# Designing a minibinder for a Komagataella trafficking protein particle complex subunit

The target is a trafficking protein particle complex subunit from Komagataella.

Target sequence: MKVLSLYLLNKSGGLIYQRDFNPESNGINKLSSNDYLITAGTLHSIHAIVAGLTPPVLYPIQENQTGNQNQTGLFQVETEKFNLFIYQTLTGLKIISIVQKGVSQETATRFMANVHSIYSDYVMKNPFYTLDMPIKCQLFSNKVLLLSEAS

Starting binder sequence: SEAYRLALQLYAELWEDLMFGKDDGESPSEILRQARRVFRELFKEYVENGRDREALKRYIEENSGKWSKRLGKFLEKYADRFVELFDAMADQ

A model of the two together, with the target as the first chain:
């Protein structure tokens, strides 16, 4: 499986991790840190743009009136050159994988489930990590790289 | 929802152009920020003109000079997909 790029977004749409894999050999333009932040914010706001006609908040007993209303699950979008997969967890974490065409949904789902497991083990269980802040853990990055290289 | 999926498809196509396309010197961040504003503008125009596909296409052509060149070309290329998206949004 060939992963081109990976994004992790917190529940507020903040970019907590971003990585391009082998960008020179994959023909990926070098984008600035600000470009990736704006990309993440745009992805997060698409739901709000689409929902702008009706407030999303008519739930009994529910107090989270501006929260993410989507259930956990996988979204897939295909373009001419890549497939984009979005997996949203129950806690509102979004894992976004951009992969080469031809990668199956099952393979991409397995990759993202493993990324979530690595996140849980090496980021969330780190007592010095502040929730929703950028991931600075080199071990996380190394594990994700090794995962991306496994076929 | 159908509207969300269509919006995500259009965003992914724009992002693909920024990721792999020729760098014309236009800032990707500015293009993305402008896109968010312009998408709302186009939806408003489409609905206010009675969901007229040809009026929307004309509006895009007439106003493309106000936008970045890459965004304008993107909007012209995908105008029919925007009609599908905007119909799905208005039907919600």
């Amino acid at each position: 499986m060939k992963v081109l790029s990976l994004y992790l977004l917190n529940k507020s749409g903040g970019l907590i991790y971003q990585r391009d894999f082998n960008p020179e050999s994959n023909g990926i333009n070098k984008l600035s840190s600000n470009d990736y932040l704006i990309t993440a914010g745009t992805l997060h706001s698409i739901h709000a743009i689409v929902a702008g006609l009706t407030p999303p908040v008519l739930y009994p007993i529910q107090e989270n009136q501006t929260g993410n209303q989507n259930q956990t699950g996988l979204f897939q979008v295909e373009t001419e050159k890549f497939n984009l997969f979005i997996y949203q967890t129950l806690t509102g974490l979004k894992i976004i994988s951009i992969v080469q065409k031809g990668v199956s949904q099952e393979t991409a789902t397995r990759f993202m489930a493993n990324v979530h497991s690595i996140y849980s083990d090496y980021v969330m269980k780190n007592p010095f990590y502040t929730l929703d802040m950028p991931i600075k853990c080199q071990l996380f990055s190394n594990k994700v790289l090794l995962l991306s290289e496994a076929s | 929802s159908e509207a969300y999926r269509l919006a995500l498809q259009l965003y992914a196509e724009l992002w693909e152009d920024l990721m792999f396309g020729k760098d014309d010197g236009e800032s990707p961040s500015e293009i993305l920020r402008q896109a968010r504003r312009v998408f709302r503008e186009l939806f408003k125009e489409y609905v206010e003109n009675g969901r007229d596909r040809e009026a929307l296409k004309r509006y895009i052509e007439e106003n493309s000079g106000k936008w970045s060149k890459r965004l304008g070309k993107f909007l012209e290329k995908y105008a029919d997909r925007f009609v599908e998206l905007f119909d799905a949004m208005a039907d919600q």

All structures here are computed, and the effect of each change is inferred from those predictions rather than measured.

## Along the binder's first helix

The first candidate changes the binder by Met19Val and is predicted to bind more weakly, so the starting design remains the template, the best design so far. Met19, late in the first helix, touches target Ile28 and Ile98. Valine keeps Ile28 and the backbone hydrogen bonds to target Asn29 but no longer reaches Ile98. A short, branched side chain probably fills this space less well than flexible methionine.

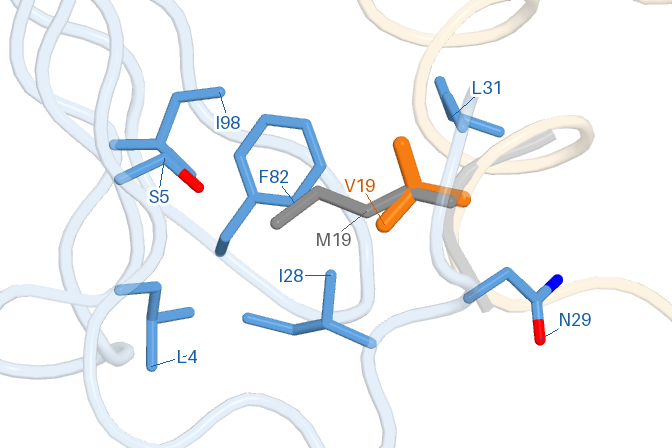
Met19Val near target Ile28, Asn29 and Ile98, with the old side chain gray, the new one orange and target residues blue. Each close-up shows one of several predicted models, with close polar atoms joined by dashes; some don't hold up in repeat predictions, and the text doesn't count them.

With Tyr4Trp, predicted affinity rises sharply, and this candidate becomes the template. Near the start of the helix, tyrosine lies against target Ile46, His47 and Phe75. Tryptophan keeps these neighbors and adds target Leu43, suggesting that its larger ring covers this mostly hydrophobic patch more fully. Binder Phe39 and Arg40 also gain contact with target Ile49.

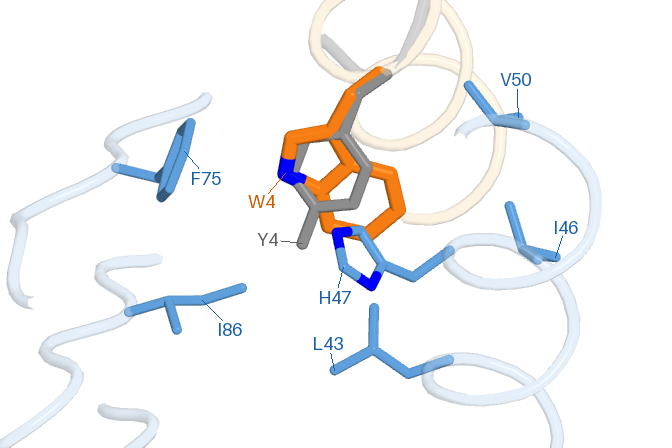
Tyr4Trp beside target Leu43, Ile46, His47 and Phe75.

Glu16Ile is predicted to weaken binding and is dropped. The glutamate hydrogen-bonds to Thr79 and the backbone of Lys81 in a target loop. Isoleucine touches target Thr79, Phe82 and Ile98, but its side chain cannot form such bonds, which likely explains the loss.

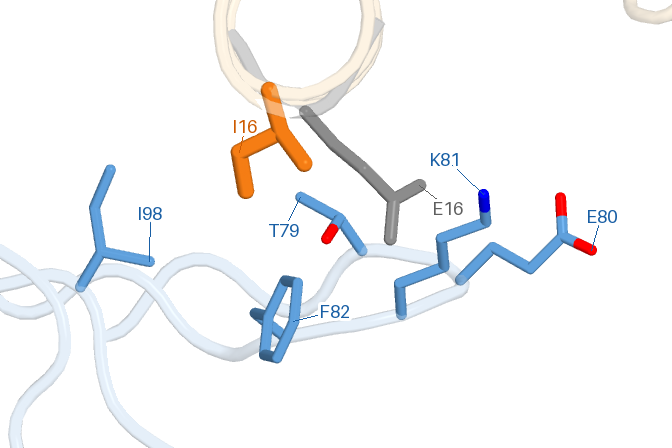
Glu16Ile beside target Thr79, Lys81, Phe82 and Ile98.

Combining Trp15Gln and Arg36Gln leaves predicted binding about the same, and the template stays. Gln15 gives up tryptophan's broad contact with target Thr39, Leu84, Ile96 and Ile98, instead hydrogen-bonding to target Tyr7 and touching Phe82. On the binder's second helix, Gln36 adds hydrogen bonds to target Thr42 and Ser45. The polar gains may offset the lost hydrophobic surface.

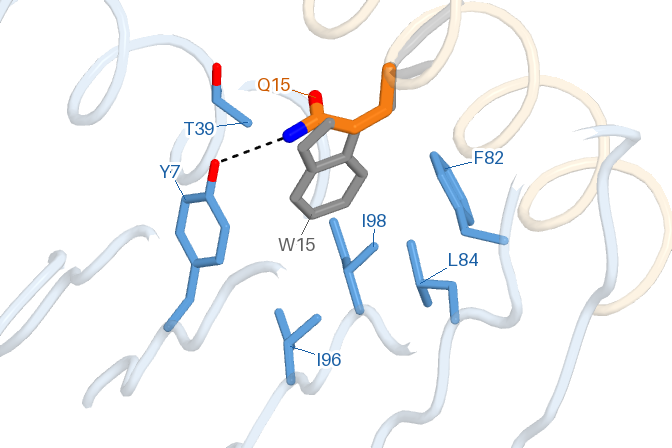
Trp15Gln among target Tyr7, Thr39, Phe82, Leu84, Ile96 and Ile98.

A candidate carrying Trp4Tyr, Met19Leu and Arg36Gln comes out far behind in the prediction and is discarded. Tyr4 loses target Leu43 and Phe75, and Leu19 trades target Phe82 and Ile98 for Leu31. Gln36 shifts from target Thr42 to Ile49, without its earlier hydrogen bonds. The smaller ring at position 4 is a plausible contributor, although the effects cannot be separated.

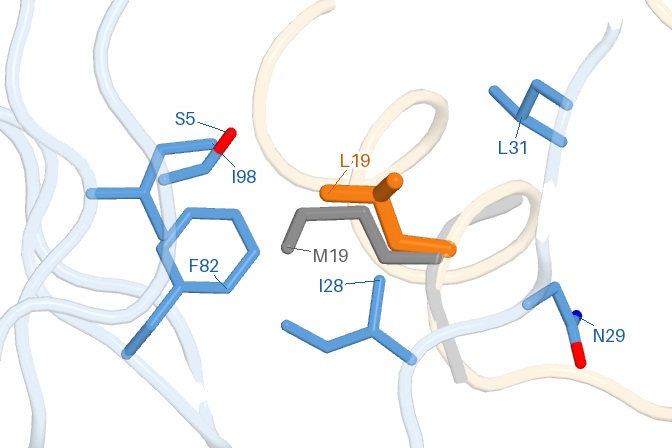
Met19Leu near target Ile28, Leu31, Phe82 and Ile98.

Together, Tyr11Phe and Arg33Ile are predicted to strengthen binding, and both enter the template. Phe11 loses tyrosine's hydrogen bond to the backbone of target Thr39 but still rests against Thr42, Leu43 and Ile46. On the second helix, Ile33 meets target Ile38, as arginine did, while binder Arg36 gains hydrogen bonds to target Ile38's backbone and Thr42. Both changes put less polar groups beside hydrophobic residues, but neither can be credited alone.

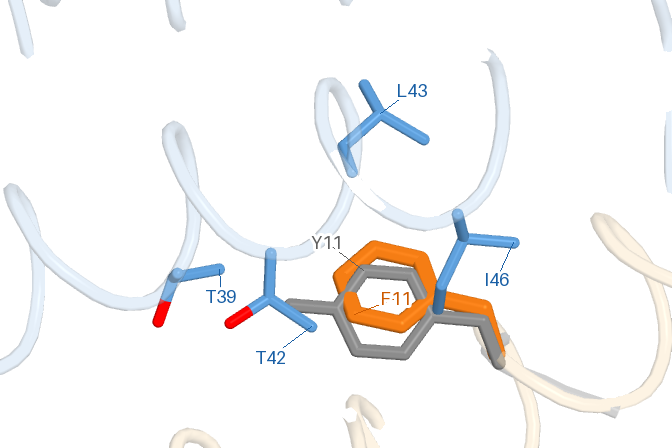
Tyr11Phe beside target Thr39, Thr42, Leu43 and Ile46.

Predicted binding is much weaker with Phe11Gln, Trp15Tyr and Met19His, so the template stands. Gln11 loses target Leu43. Tyr15 exchanges target Leu84 for Phe82 and lacks the hydrogen bond tryptophan makes to target Tyr7. His19 leaves target Ile98 for Leu31 and Tyr36. Placing polar groups at the hydrophobic sites around positions 11 and 19 may be costly.

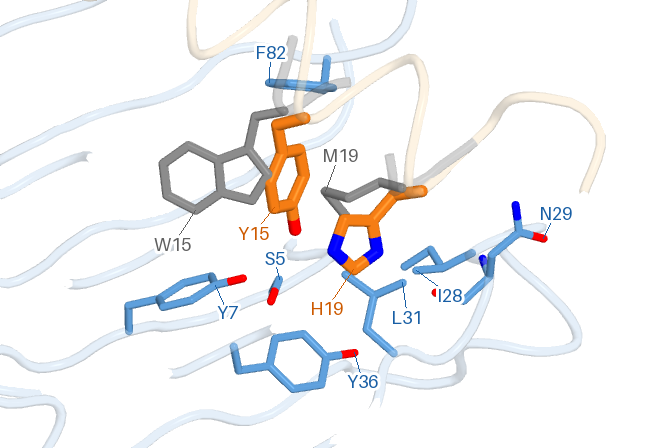
Met19His and Trp15Tyr near target Tyr7, Ile28, Leu31, Tyr36 and Phe82.

## The rim of the interface and the second helix

Ala3Arg, Phe20Tyr and Met89Glu together make predicted affinity fall steeply, and none is kept. Arg3 gains a hydrogen bond to target His47, and Tyr20 retains phenylalanine's contacts with target Gly27, Ile28, Lys81 and Phe82. On the fourth helix, Glu89 loses methionine's contact with target Ile49 and Val50. Putting a charge beside that hydrophobic pair is a likely, though unisolated, cause.

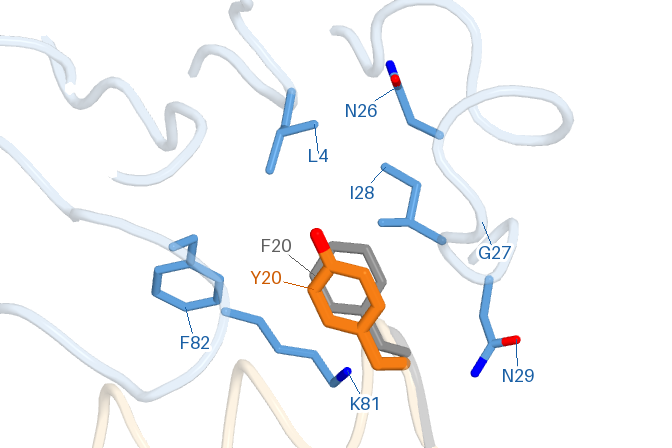
Phe20Tyr among target Gly27, Ile28, Lys81 and Phe82.

The candidate with Pro28Asp and Ser29Val is predicted to bind far more weakly and is set aside. At the start of the second helix, proline sits against target Leu31 and Asp35, whereas aspartate only grazes Leu31 and may be repelled by Asp35. Val29 touches target Asp35 and Ile38 but loses the hydrogen bonds serine makes to Asn34 and Asp35.

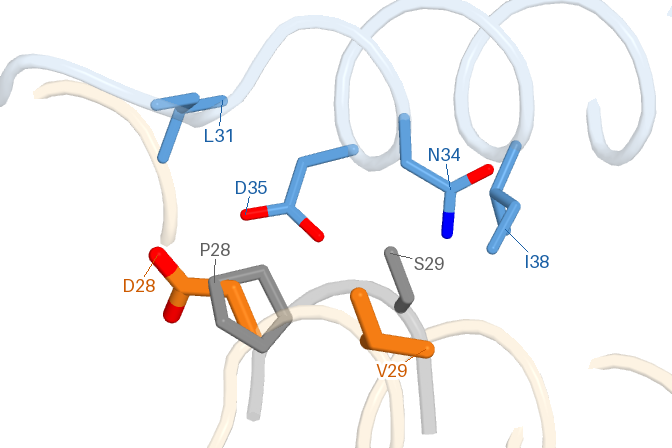
Ser29Val and Pro28Asp near target Leu31, Asn34, Asp35 and Ile38.

Trp15Tyr, Leu18Ile and Arg36Gln come out ahead in the prediction and form the new template. Tyr15 again exchanges target Leu84 for Phe82, this time preserving the hydrogen bond to Tyr7. Ile18 adds contact with target Leu31. Gln36 loses arginine's bond to the backbone of target Ile38 but hydrogen-bonds to both Thr42 and Ser45. The gain belongs to the combination, since Tyr15 and Gln36 have each appeared in candidates that fared poorly. Binder Met19 also shifts from target Ile98 to Leu31, so reaching Ile98 appears not to be essential for it.

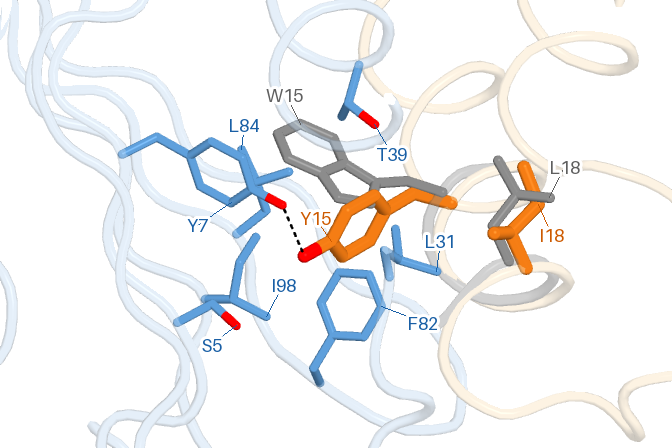
Trp15Tyr and Leu18Ile near target Tyr7, Leu31, Thr39, Phe82 and Ile98.

## Around the target's Ile46, Ile49 and Val50

Phe86Ala lowers predicted affinity and is not kept. Neither side chain at this fourth-helix position makes steady contact with the target, yet binder Phe39 loses target Ile49 and Val50. The large ring may support the binder's fold and so hold Phe39 in place.

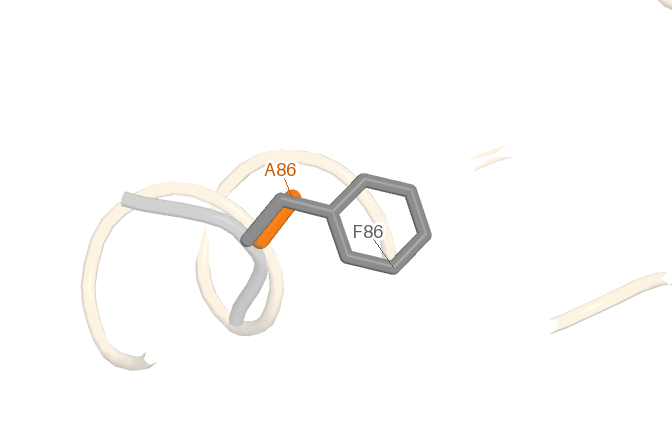
Phe86Ala, with no target residue close enough to be drawn.

Pairing Trp4Tyr with Phe39Leu gives weaker predicted binding, and the template is retained. Tyr4 loses target Leu43. On the second helix, Phe39 spans target Ile46, Ile49 and Val50, while leucine reaches only Ile49. Both changes shrink the hydrophobic surface offered to the same target helix.

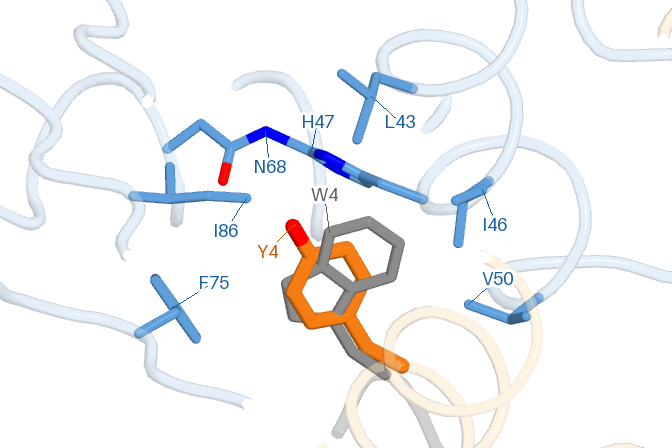
Trp4Tyr, from the paired change, beside target Leu43, Ile46, His47 and Phe75.

Trp4Tyr alone is also predicted to bind more weakly, so tryptophan stays. Contact with target Leu43 disappears again, and binder Tyr15, Leu32 and Gln36 lose some contact too. This supports the value of the larger ring and leaves the separate cost of Phe39Leu uncertain.

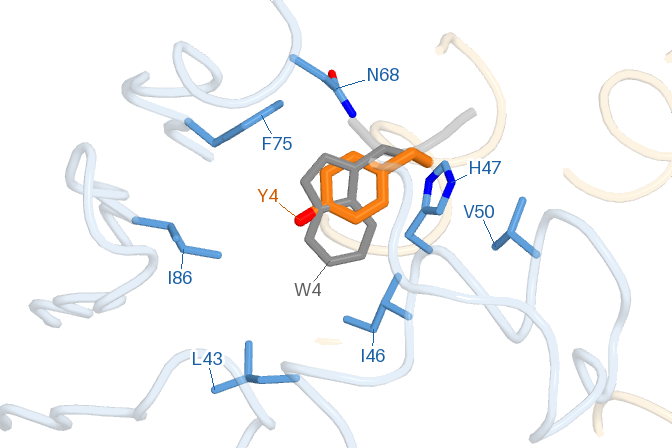
Trp4Tyr on its own beside target Leu43, Ile46, His47 and Phe75.

## The connecting loop and the flanks of the interface

Glu26Asp makes little difference to predicted affinity and is not adopted. This residue lies in the loop between the binder's first two helices, and neither acid contacts the target steadily. Binder Phe39 loses target Val50 without an evident cost.

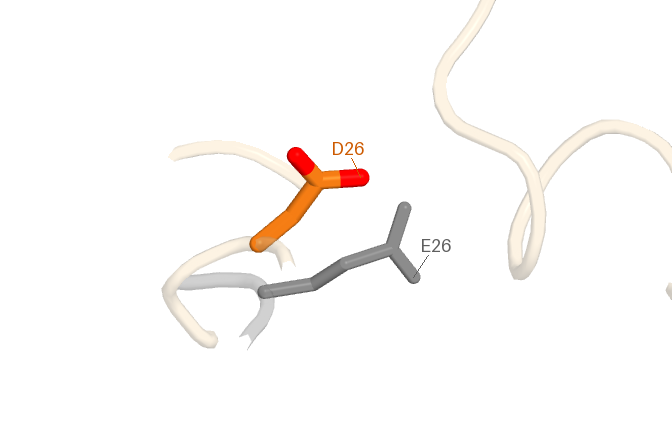
Glu26Asp, which has no target residue near enough to show.

Predicted binding is also essentially unchanged by Ser29Ala, leaving the template as it is. Alanine loses serine's side-chain hydrogen bonds to target Asn34 and Asp35, but keeps the backbone bond to Asp35 and the contact with Ile38. The hydroxyl therefore seems dispensable. The earlier loss with Pro28Asp and Ser29Val more likely reflects the aspartate, valine's branching or the lost backbone bond.

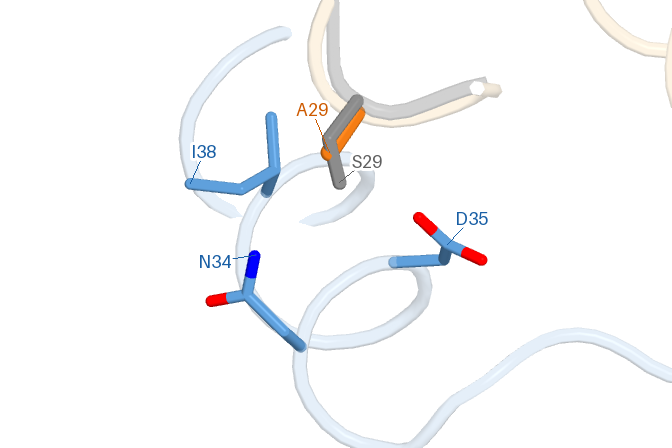
Ser29Ala beside target Asn34, Asp35 and Ile38.

With Glu13Leu, Tyr15Met and Leu32Asn, the candidate falls far behind in the prediction and is dropped. Leu13 only brushes target Thr79, which glutamate lies against. Met15 loses the hydrogen bond to target Tyr7 and contact with Phe82 and Ile98. Asn32 replaces leucine's nonpolar contact with target Thr39 and Thr42 with hydrogen bonds. These new bonds do not rescue the combination, perhaps because too much close packing is lost.

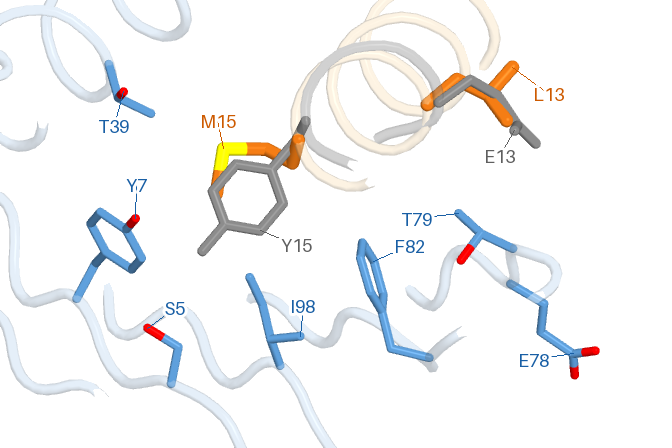
Tyr15Met and Glu13Leu near target Tyr7, Thr39, Thr79, Phe82 and Ile98.

Glu16Met, Met89Gln and Gln92Arg are predicted to weaken binding greatly, and the template holds. Met16 stays beside the target's Glu80, Lys81 and Phe82 and removes a possible repulsion from Glu80 but, like isoleucine, forms none of glutamate's hydrogen bonds. Gln89 bonds to the backbone of target Val50 yet loses Ile49. At the binder's C terminus, Arg92 loses the bond Gln92 makes to that same backbone. Any of these losses could contribute.

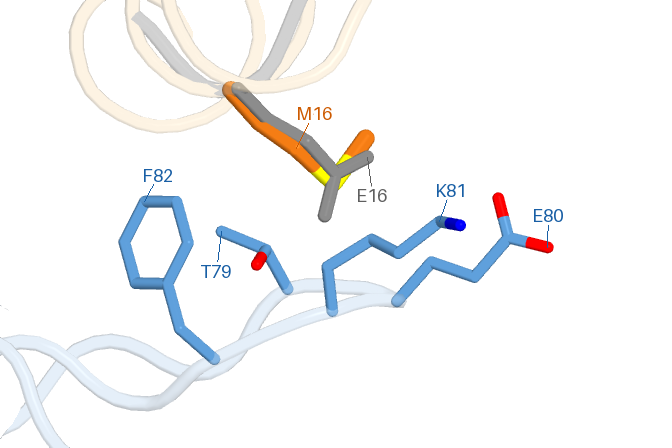
Glu16Met beside target Thr79, Glu80, Lys81 and Phe82.

## What the target wants from a binder

The best design carries Tyr4Trp, Tyr11Phe, Trp15Tyr, Leu18Ile, Arg33Ile and Arg36Gln. It is predicted to bind much more tightly than the starting design, with a confidently modelled interface.

Final binder sequence: SEAWRLALQLFAELYEDIMFGKDDGESPSEILIQAQRVFRELFKEYVENGRDREALKRYIEENSGKWSKRLGKFLEKYADRFVELFDAMADQ

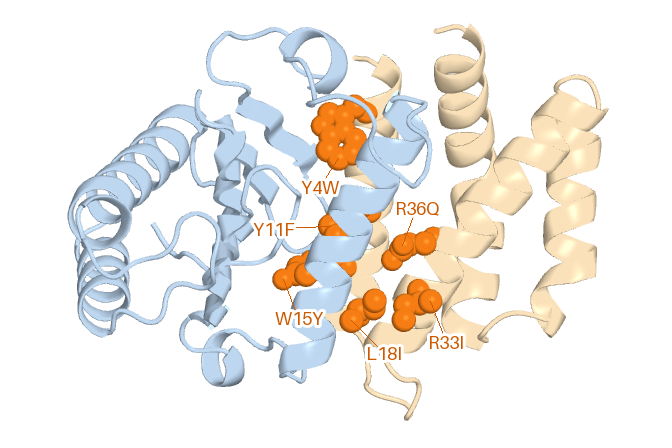
The whole final complex, with the target pale blue, the binder pale orange and side chains that differ from the start as orange spheres.

The predictions favor broad hydrophobic coverage of the target helix bearing Leu43, Ile46, Ile49 and Val50. Tryptophan at binder position 4 has the clearest support. Phe11, Leu32, Ile33, Phe39 and Met89 extend the coverage, although they were tested only in combinations. Ile18 and Met19 cover the target loop around Ile28 and Leu31, and Phe86 appears to support the interface from within the binder.

Polar groups are favored where they find partners. Glu16 bonds to the target loop from Thr79 to Lys81 and, with support from combined changes only, Tyr15 bonds to target Tyr7 and Gln36 to target Thr42 and Ser45. Binder position 26 tolerates either acid, and position 29 accepts serine or alanine.

The predictions argue against smaller side chains at binder positions 4, 19 and 86, and against a nonpolar one at 16. More tentatively, they disfavor polar replacements at 11, 19, 32 and 89, and an acid at 28, next to the target's Asp35.